# Substitutions in a minibinder against a DUF1273 protein

The target was a DUF1273 domain-containing protein from Eubacteriales.

Target sequence: MPADMPEGSPAFCDMQQRLRRAVRRKADSGCRHFLSGMSRGFDLWAAEAVLELAREGCPIDLWAAIAFPGMQKYWEPEWSRRYDAVLDQAARVFALYDRYQPDCYTTRDRFLVEQSSACICFFDGTPGGTAYTVGLARRRGLEIVNLADPQLSLFENETIMRGNVP

Starting binder sequence: SKKKVIPLTIIIKVPGNPTEEEAIEGFWKGLEEALEIVEEAQKEVEEDLWVKVAIFLVDPETGEVLAEITVYFRVRKQ

Backbone model:
């Protein structure tokens, strides 16, 4: 979790707004099913955004791809409760294994990329699972919308109108 | 301990030397078939369960299994 972007902060709220716009834009282009890996942080924030938009009437649903049933069991209680609530609302739930395996998260991430045409992410270049998944998406030629990209924010948030001064 | 798992096998016929794209397309077709079967089964289930779906890509000329993927689908009682 990014320590400089706690939930409720201005930076987090800005990310949430960009996320909702990105999801809505993909929905407008015809995307109906949004896949989340259900990990703490962005995966669950994105899943919650999809569910919120669906409740507001957007014709989309959430598909959850989990590494194995119970992967949230030993998480912090608040994250485990959010995971459970989101999983209950998912239209489809896929698991890659019936229990923990050493490669279960890598297998889950590969499944997500192979079953998707686009990737909405928050990737700042830090090594780890997000870097692995974004790398797979790039190799596979998926469209990538990176919400950590400052240029994306500039193009989506601003309309500049210029006219002659009389 | 109470996780009931029901097996489902789906066979997709593909050319005997498939490209990576042909293999991925075959697995997508298998997943679509599994989803249709699971959606119909969901109308009749009496308890929560998982369907263990094994998708095999098979050469129709030789019967050889060229590739396999396994995915578990959640099915909930209505």
């Amino acid at each position: 979790m990014p320590a400089d972007m706690p939930e409720g902060s201005p930076a987090f709220c800005d990310m949430q707004q960009r996320l909702r716009r990105a999801v809505r834009r993909k929905a407008d282009s015809g995307c109906r099913h949004f896949l989340s890996g259900m990990s703490r942080g962005f995966d669950l924030w994105a899943a919650e955004a999809v569910l919120e938009l669906a409740r507001e009437g957007c014709p989309i649903d959430l598909w959850a791809a989990i590494a194995f049933p119970g992967m949230q069991k030993y998480w912090e209680p608040e994250w485990s409760r959010r995971y459970d609530a989101v999983l209950d609302q998912a239209a489809r739930v896929f698991a890659l294994y019936d229990r923990y395996q050493p490669d279960c998260y890598t297998t889950r991430d590969r499944f997500l990329v192979e079953q998707s045409s686009a990737c909405i992410c928050f990737f700042d270049g830090t090594p780890g699972g997000t870097a692995y998944t974004v790398g797979l998406a790039r190799r596979r030629g998926l469209e990538i919308v990176n919400l950590a990209d400052p240029q994306l924010s500039l193009f989506e948030n601003e309309t500049i109108m210029r006219g002659n001064v009389p | 301990s109470k996780k009931k798992v029901i097996p489902l096998t789906i066979i997709i016929k593909v050319p005997g030397n498939p490209t990576e794209e042909e293999a991925i397309e075959g697995f997508w077709k298998g997943l679509e078939e599994a989803l249709e079967i699971v959606e119909e089964a969901q109308k009749e289930v009496e308890e929560d369960l998982w369907v263990k779906v094994a998708i095999f890509l098979v050469d129709p000329e030789t019967g050889e299994v060229l590739a396999e993927i396994t995915v578990y689908f959640r099915v909930r009682k209505q």

All structures and binding effects described here were computed rather than measured.

## Design 1: R74V

R74V replaced an arginine in binder strand 3 that hydrogen-bonded to the backbone of target L87 and A90, and met V93 through both packing and backbone pairing. Benchmarked against the running best, the starting design, this variant ranked far lower for predicted binding. It had no reliable docked structure. Valine suits strands, but probably could not replace arginine's long polar reach.

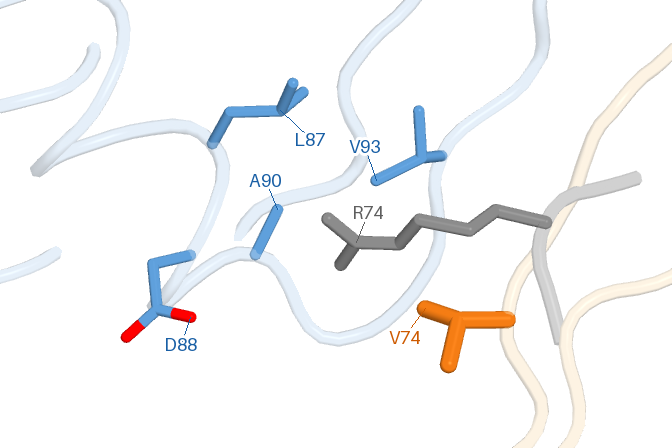
R74V with target L87, D88, A90 and V93, showing the old side chain in gray, the new in orange and target residues in blue. Each close-up shows one of several predicted models, with close polar atoms joined by dashes; only those that persist from model to model count as bonds in the text.

## Design 2: L35E

L35E changed a leucine in binder helix 1 that rested against target R92 and F94. The takeaway was that predicted binding deteriorated sharply. The binder could not be placed with confidence. Even with R92 nearby, burying a carboxylate against an aromatic ring was probably costly.

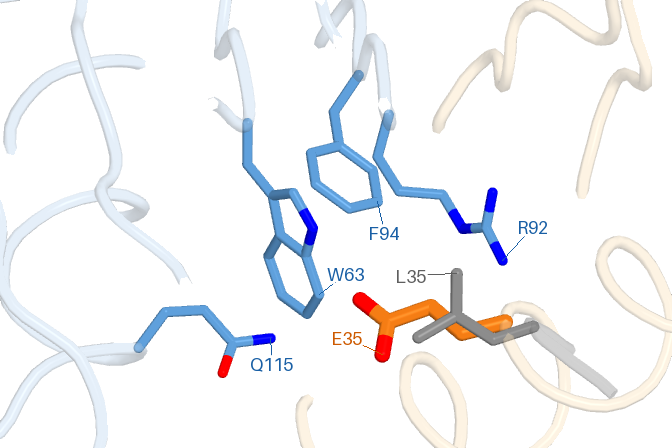
L35E beside target W63, R92, F94 and Q115.

## Design 3: F73W

F73W enlarged a ring in binder strand 3 that touched target F94. The modelled complex was likely much looser than with the running best. Its geometry was uncertain, but the indole may have been too bulky for the space beside F94.

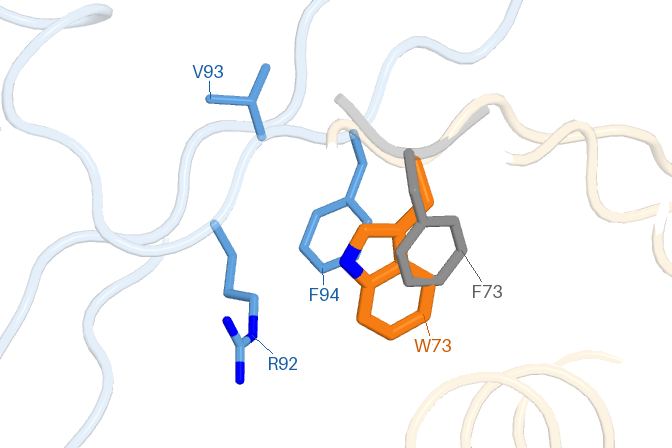
F73W near target R92, V93 and F94.

## Design 4: V71K

V71K put lysine in place of a binder strand 3 valine that also contacted target F94. Versus the running best, it was predicted to bind far worse. No dependable arrangement emerged. A charged side chain was probably ill suited to this aromatic surface.

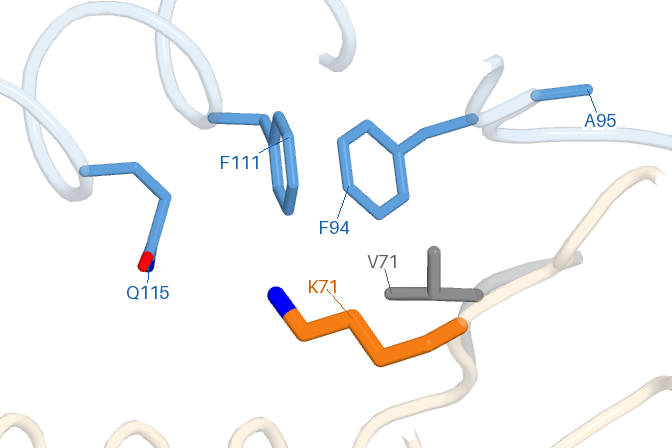
V71K, laid onto the earlier design's pose, with target F94, A95, F111 and Q115.

## Design 5: W50V

W50V shrank a tryptophan in binder strand 2 that covered target P69, V93 and A95. When it came to predicted binding, this design got much worse. Its position on the target was unresolved. Valine, though hydrophobic, was probably too small to span that patch.

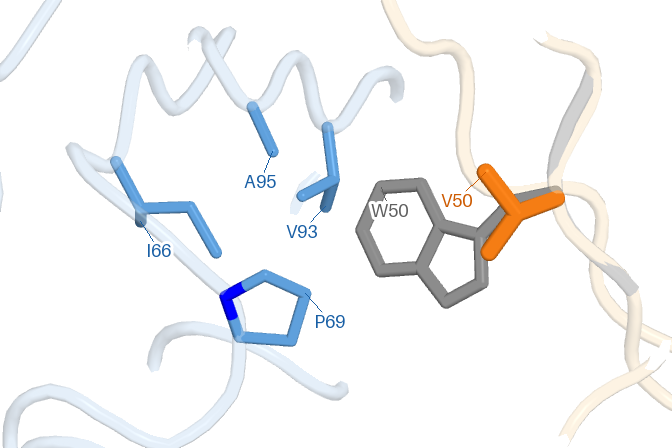
W50V, laid onto the earlier design's pose, with target I66, P69, V93 and A95.

## Design 6: V71L

V71L lengthened the binder strand 3 side chain lying against target F94. Benchmarked against the running best, it ranked about equally for predicted binding and was not kept.

L71 touched target F111 instead, as did binder I69. Binder L35 traded target F94 for W63, while binder L31 lost target Q115 and binder R74 lost its bond to A90. The site apparently accepted another aliphatic residue, with gains and losses roughly cancelling.

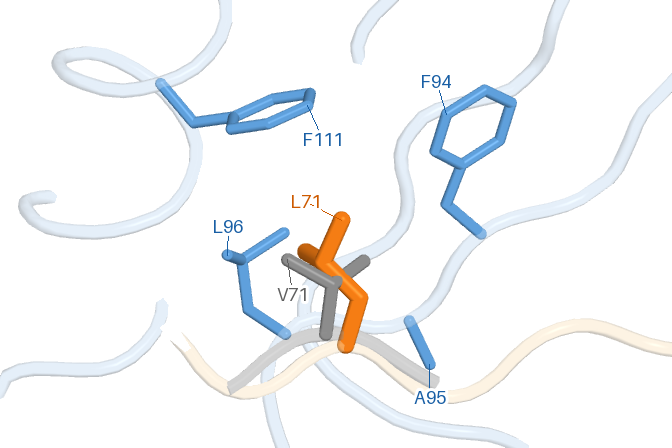
V71L among target F94, A95, L96 and F111.

## Design 7: Y72W

Y72W replaced a binder strand 3 tyrosine that paired backbones with target A95 and lay against A95, Y97 and D98. The resulting complex was predicted to be much looser than with the running best. No trustworthy binding mode was found. The larger ring may have fitted poorly and disturbed the strand pairing.

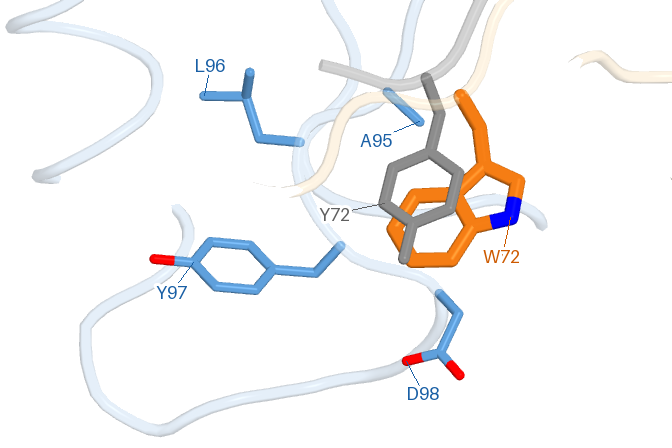
Y72W with target A95, L96, Y97 and D98.

## Design 8: Y72R

Y72R put a positive charge where the same tyrosine met target A95, Y97 and D98. The takeaway was a steep fall in predicted binding relative to the running best. Docking was uncertain, and any attraction to D98 apparently failed to make up for the ring's packing.

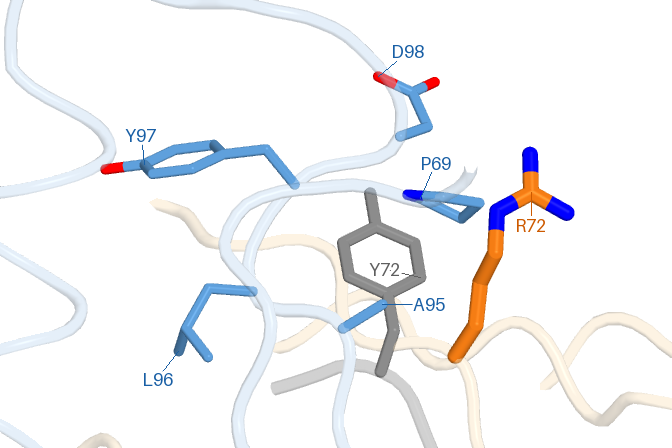
Y72R with target P69, A95, L96, Y97 and D98.

## Design 9: Y72S

Y72S kept a hydroxyl but removed the binder ring that touched target A95, Y97 and D98. The computed complex was likely far looser than with the running best, and again lacked a reliable geometry. Together, the substitutions here suggested that tyrosine's size and shape mattered, since any of them could in principle have supplied the backbone hydrogen bond.

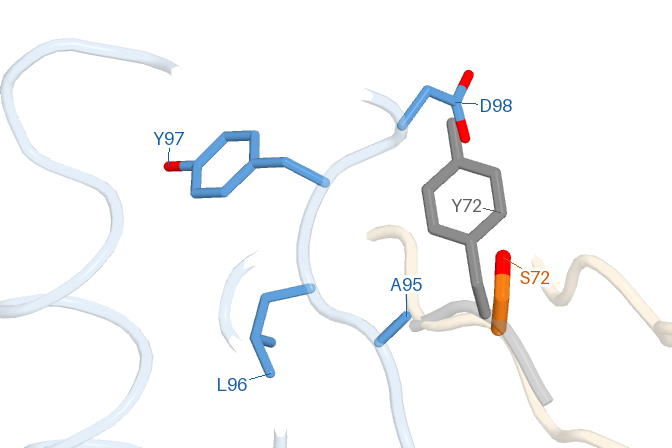
Y72S beside target A95, L96, Y97 and D98.

## Design 10: W28Q

W28Q exchanged a tryptophan in binder helix 1, which leaned on target Q115, for glutamine. Versus the running best, it was predicted to bind far better, and it was carried forward.

Q28 hydrogen-bonded to the backbone of target E114, and binder L35 gained contact with target W63. A flexible amide probably suited this polar stretch of target helix better than a bulky indole.

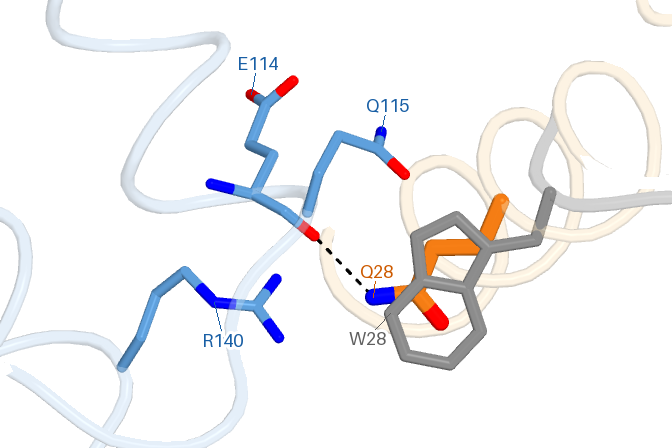
W28Q near target E114, Q115 and R140.

## Design 11: L31H

L31H altered a binder helix 1 leucine that sat against target F111 and Q115. With this substitution, predicted binding got much worse than for the running best, which now carried W28Q.

H31 touched target W63 and F94 and hydrogen-bonded to R92, and the binder shifted. Although binder I69 gained target L96 and F111, binder E21 and I24 lost target R140. Binder Q28 lost its bond to target E114, which now lay near the like-charged binder E20. The polar ring may have found new partners at the expense of the helix's seating.

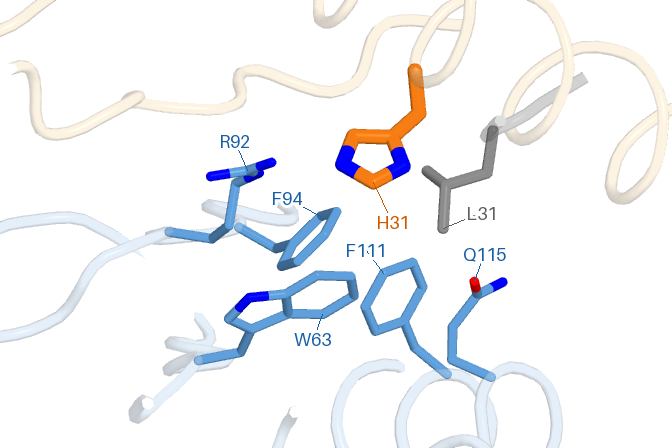
L31H among target W63, R92, F94, F111 and Q115.

## Design 12: K2M

K2M changed a loop lysine near the binder's N terminus that had no consistent contact with the target. Benchmarked against the running best, the variant ranked higher for predicted binding, so K2M was kept alongside W28Q.

M2 nestled against target P69 and D98, and binder Y72 picked up target L96. Methionine's flexible, nonpolar chain probably extended the patch already covered by binder W50 and Y72.

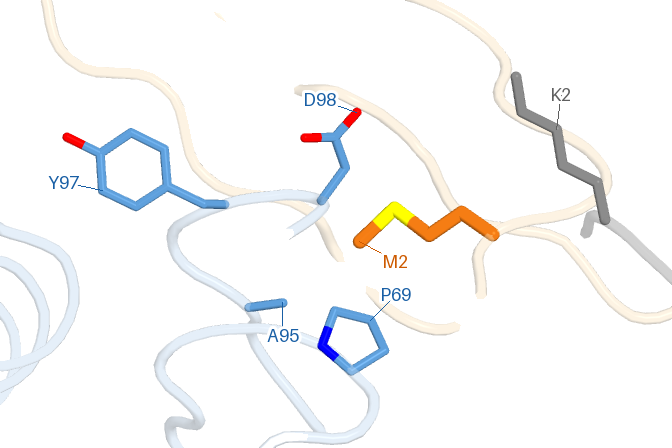
K2M, with the old binder laid onto the new pose, beside target P69, A95, Y97 and D98.

## Design 13: E39D and F73V

E39D shortened a binder helix 1 glutamate that lay against target R92 and formed a salt bridge with it. F73V trimmed the strand 3 residue touching target F94. The takeaway for the pair was that predicted binding improved, and both joined the running best.

D39 kept the salt bridge without the packing, V73 still touched F94, and binder L31 now reached F94 too. A compact, strand-favoring valine may have eased crowding, consistent with the result for F73W, but neither substitution was tested alone.

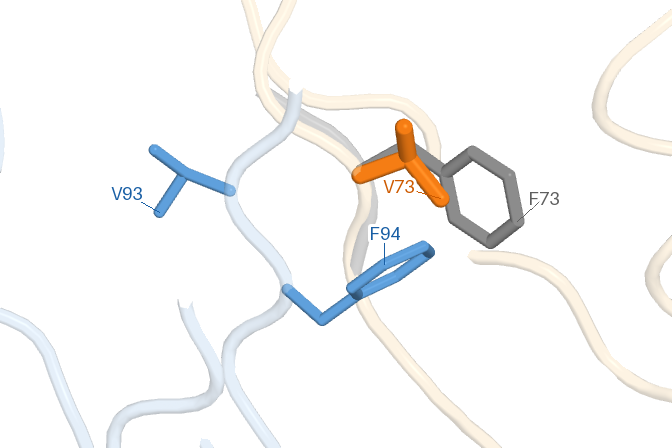
F73V next to target V93 and F94.

## Design 14: I24K

I24K replaced a binder helix 1 isoleucine that contacted target E114 and R140. The modelled complex was likely about as tight as with the running best, which stayed unchanged.

K24 kept contact with E114, left R140 and hydrogen-bonded to the backbone of target S116. Binder R74 lost its bond to target A90. These polar surroundings seemed to tolerate a charge without net benefit.

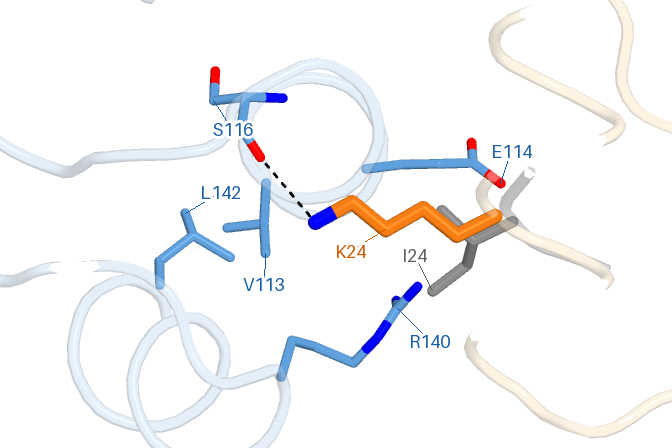
I24K with target V113, E114, S116, R140 and L142.

## Design 15: L31Y and R74Y

L31Y replaced the binder helix 1 leucine touching target F94, F111 and Q115. R74Y replaced the strand 3 arginine that engaged target L87, A90 and V93. Versus the running best, the pair was predicted to bind worse and was dropped.

Y31 retained F111 and Q115 but lost F94, while Y74 held only the V93 contacts. Binder R76 took over the backbone bonds to L87 and A90 but gave up its salt bridge with target D88. Binder I24 and Y72 also lost target E114 and L96, respectively. Poorer packing at position 31, the missing guanidinium at 74, or both could have been responsible.

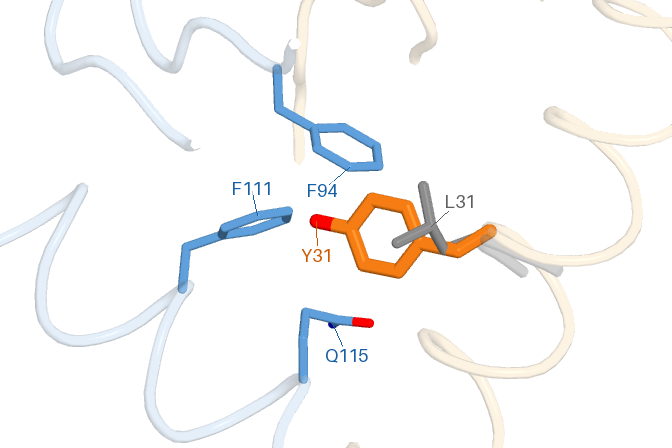
L31Y near target F94, F111 and Q115.

## Design 16: I24V and L31R

In binder helix 1, I24V shortened the residue against target E114 and R140, and L31R charged the one against F94, F111 and Q115. When it came to this pair, predicted binding got worse, and the running best stood.

V24 only grazed R140, although binder E20 gained a salt bridge to it. R31 touched and hydrogen-bonded to Q115 but left both phenylalanines. Lost hydrophobic packing was a plausible cause, though the substitutions' effects could not be separated.

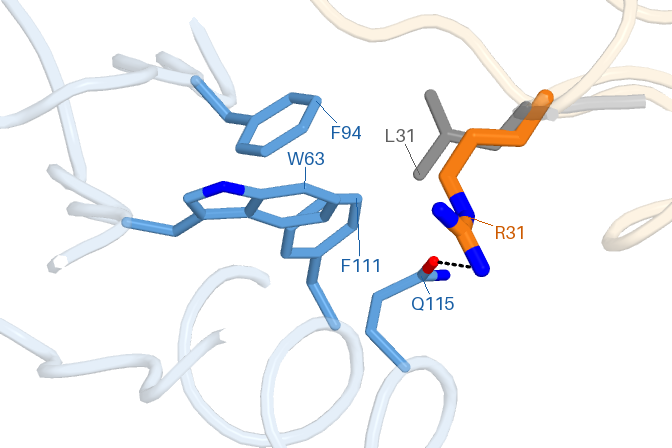
L31R with target W63, F94, F111 and Q115.

## Overall best: K2M, W28Q, E39D and F73V

Design 13 was the overall best. It ranked far above the start for predicted binding, and its interface was modelled with confidence.

Final binder sequence: SMKKVIPLTIIIKVPGNPTEEEAIEGFQKGLEEALEIVDEAQKEVEEDLWVKVAIFLVDPETGEVLAEITVYVRVRKQ

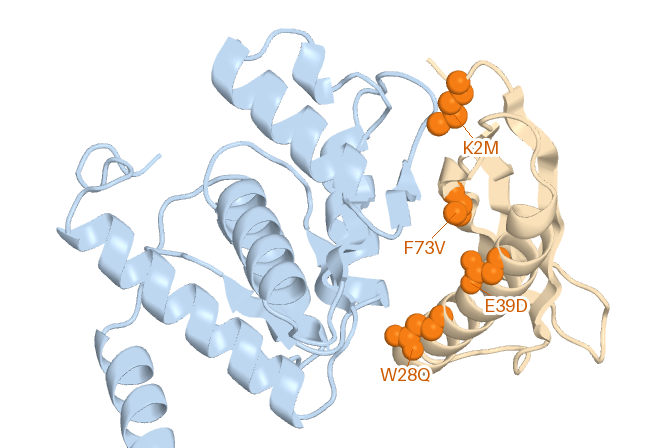
The whole final complex, with the target pale blue, the binder pale orange and side chains differing from the start as orange spheres.

## What the predictions favored

The predictions favored a binder strand paired with target V93 and A95 through the backbones of R74 and Y72. Tyrosine at 72 outperformed larger, smaller and charged alternatives. Arginines at binder 74 and 76 reached the target backbone at L87, D88 and A90, with R76 also forming a salt bridge to D88. The broad ring of binder W50 and a methionine at 2 covered the area around target P69.

Around target F94 and F111, the preferred binder residues were aliphatic: leucine at 31 and 35, valine or leucine at 71, and valine at 73. The last was tested only with D39, which maintained the salt bridge to target R92. Near target E114, glutamine at binder 28 gave the largest predicted gain, and position 24 accepted isoleucine or lysine.

The predictions argued against charged or polar residues at binder 31, charges at 35 and 71, extra bulk at 73, a small residue at 50, and giving up Y72 or R74.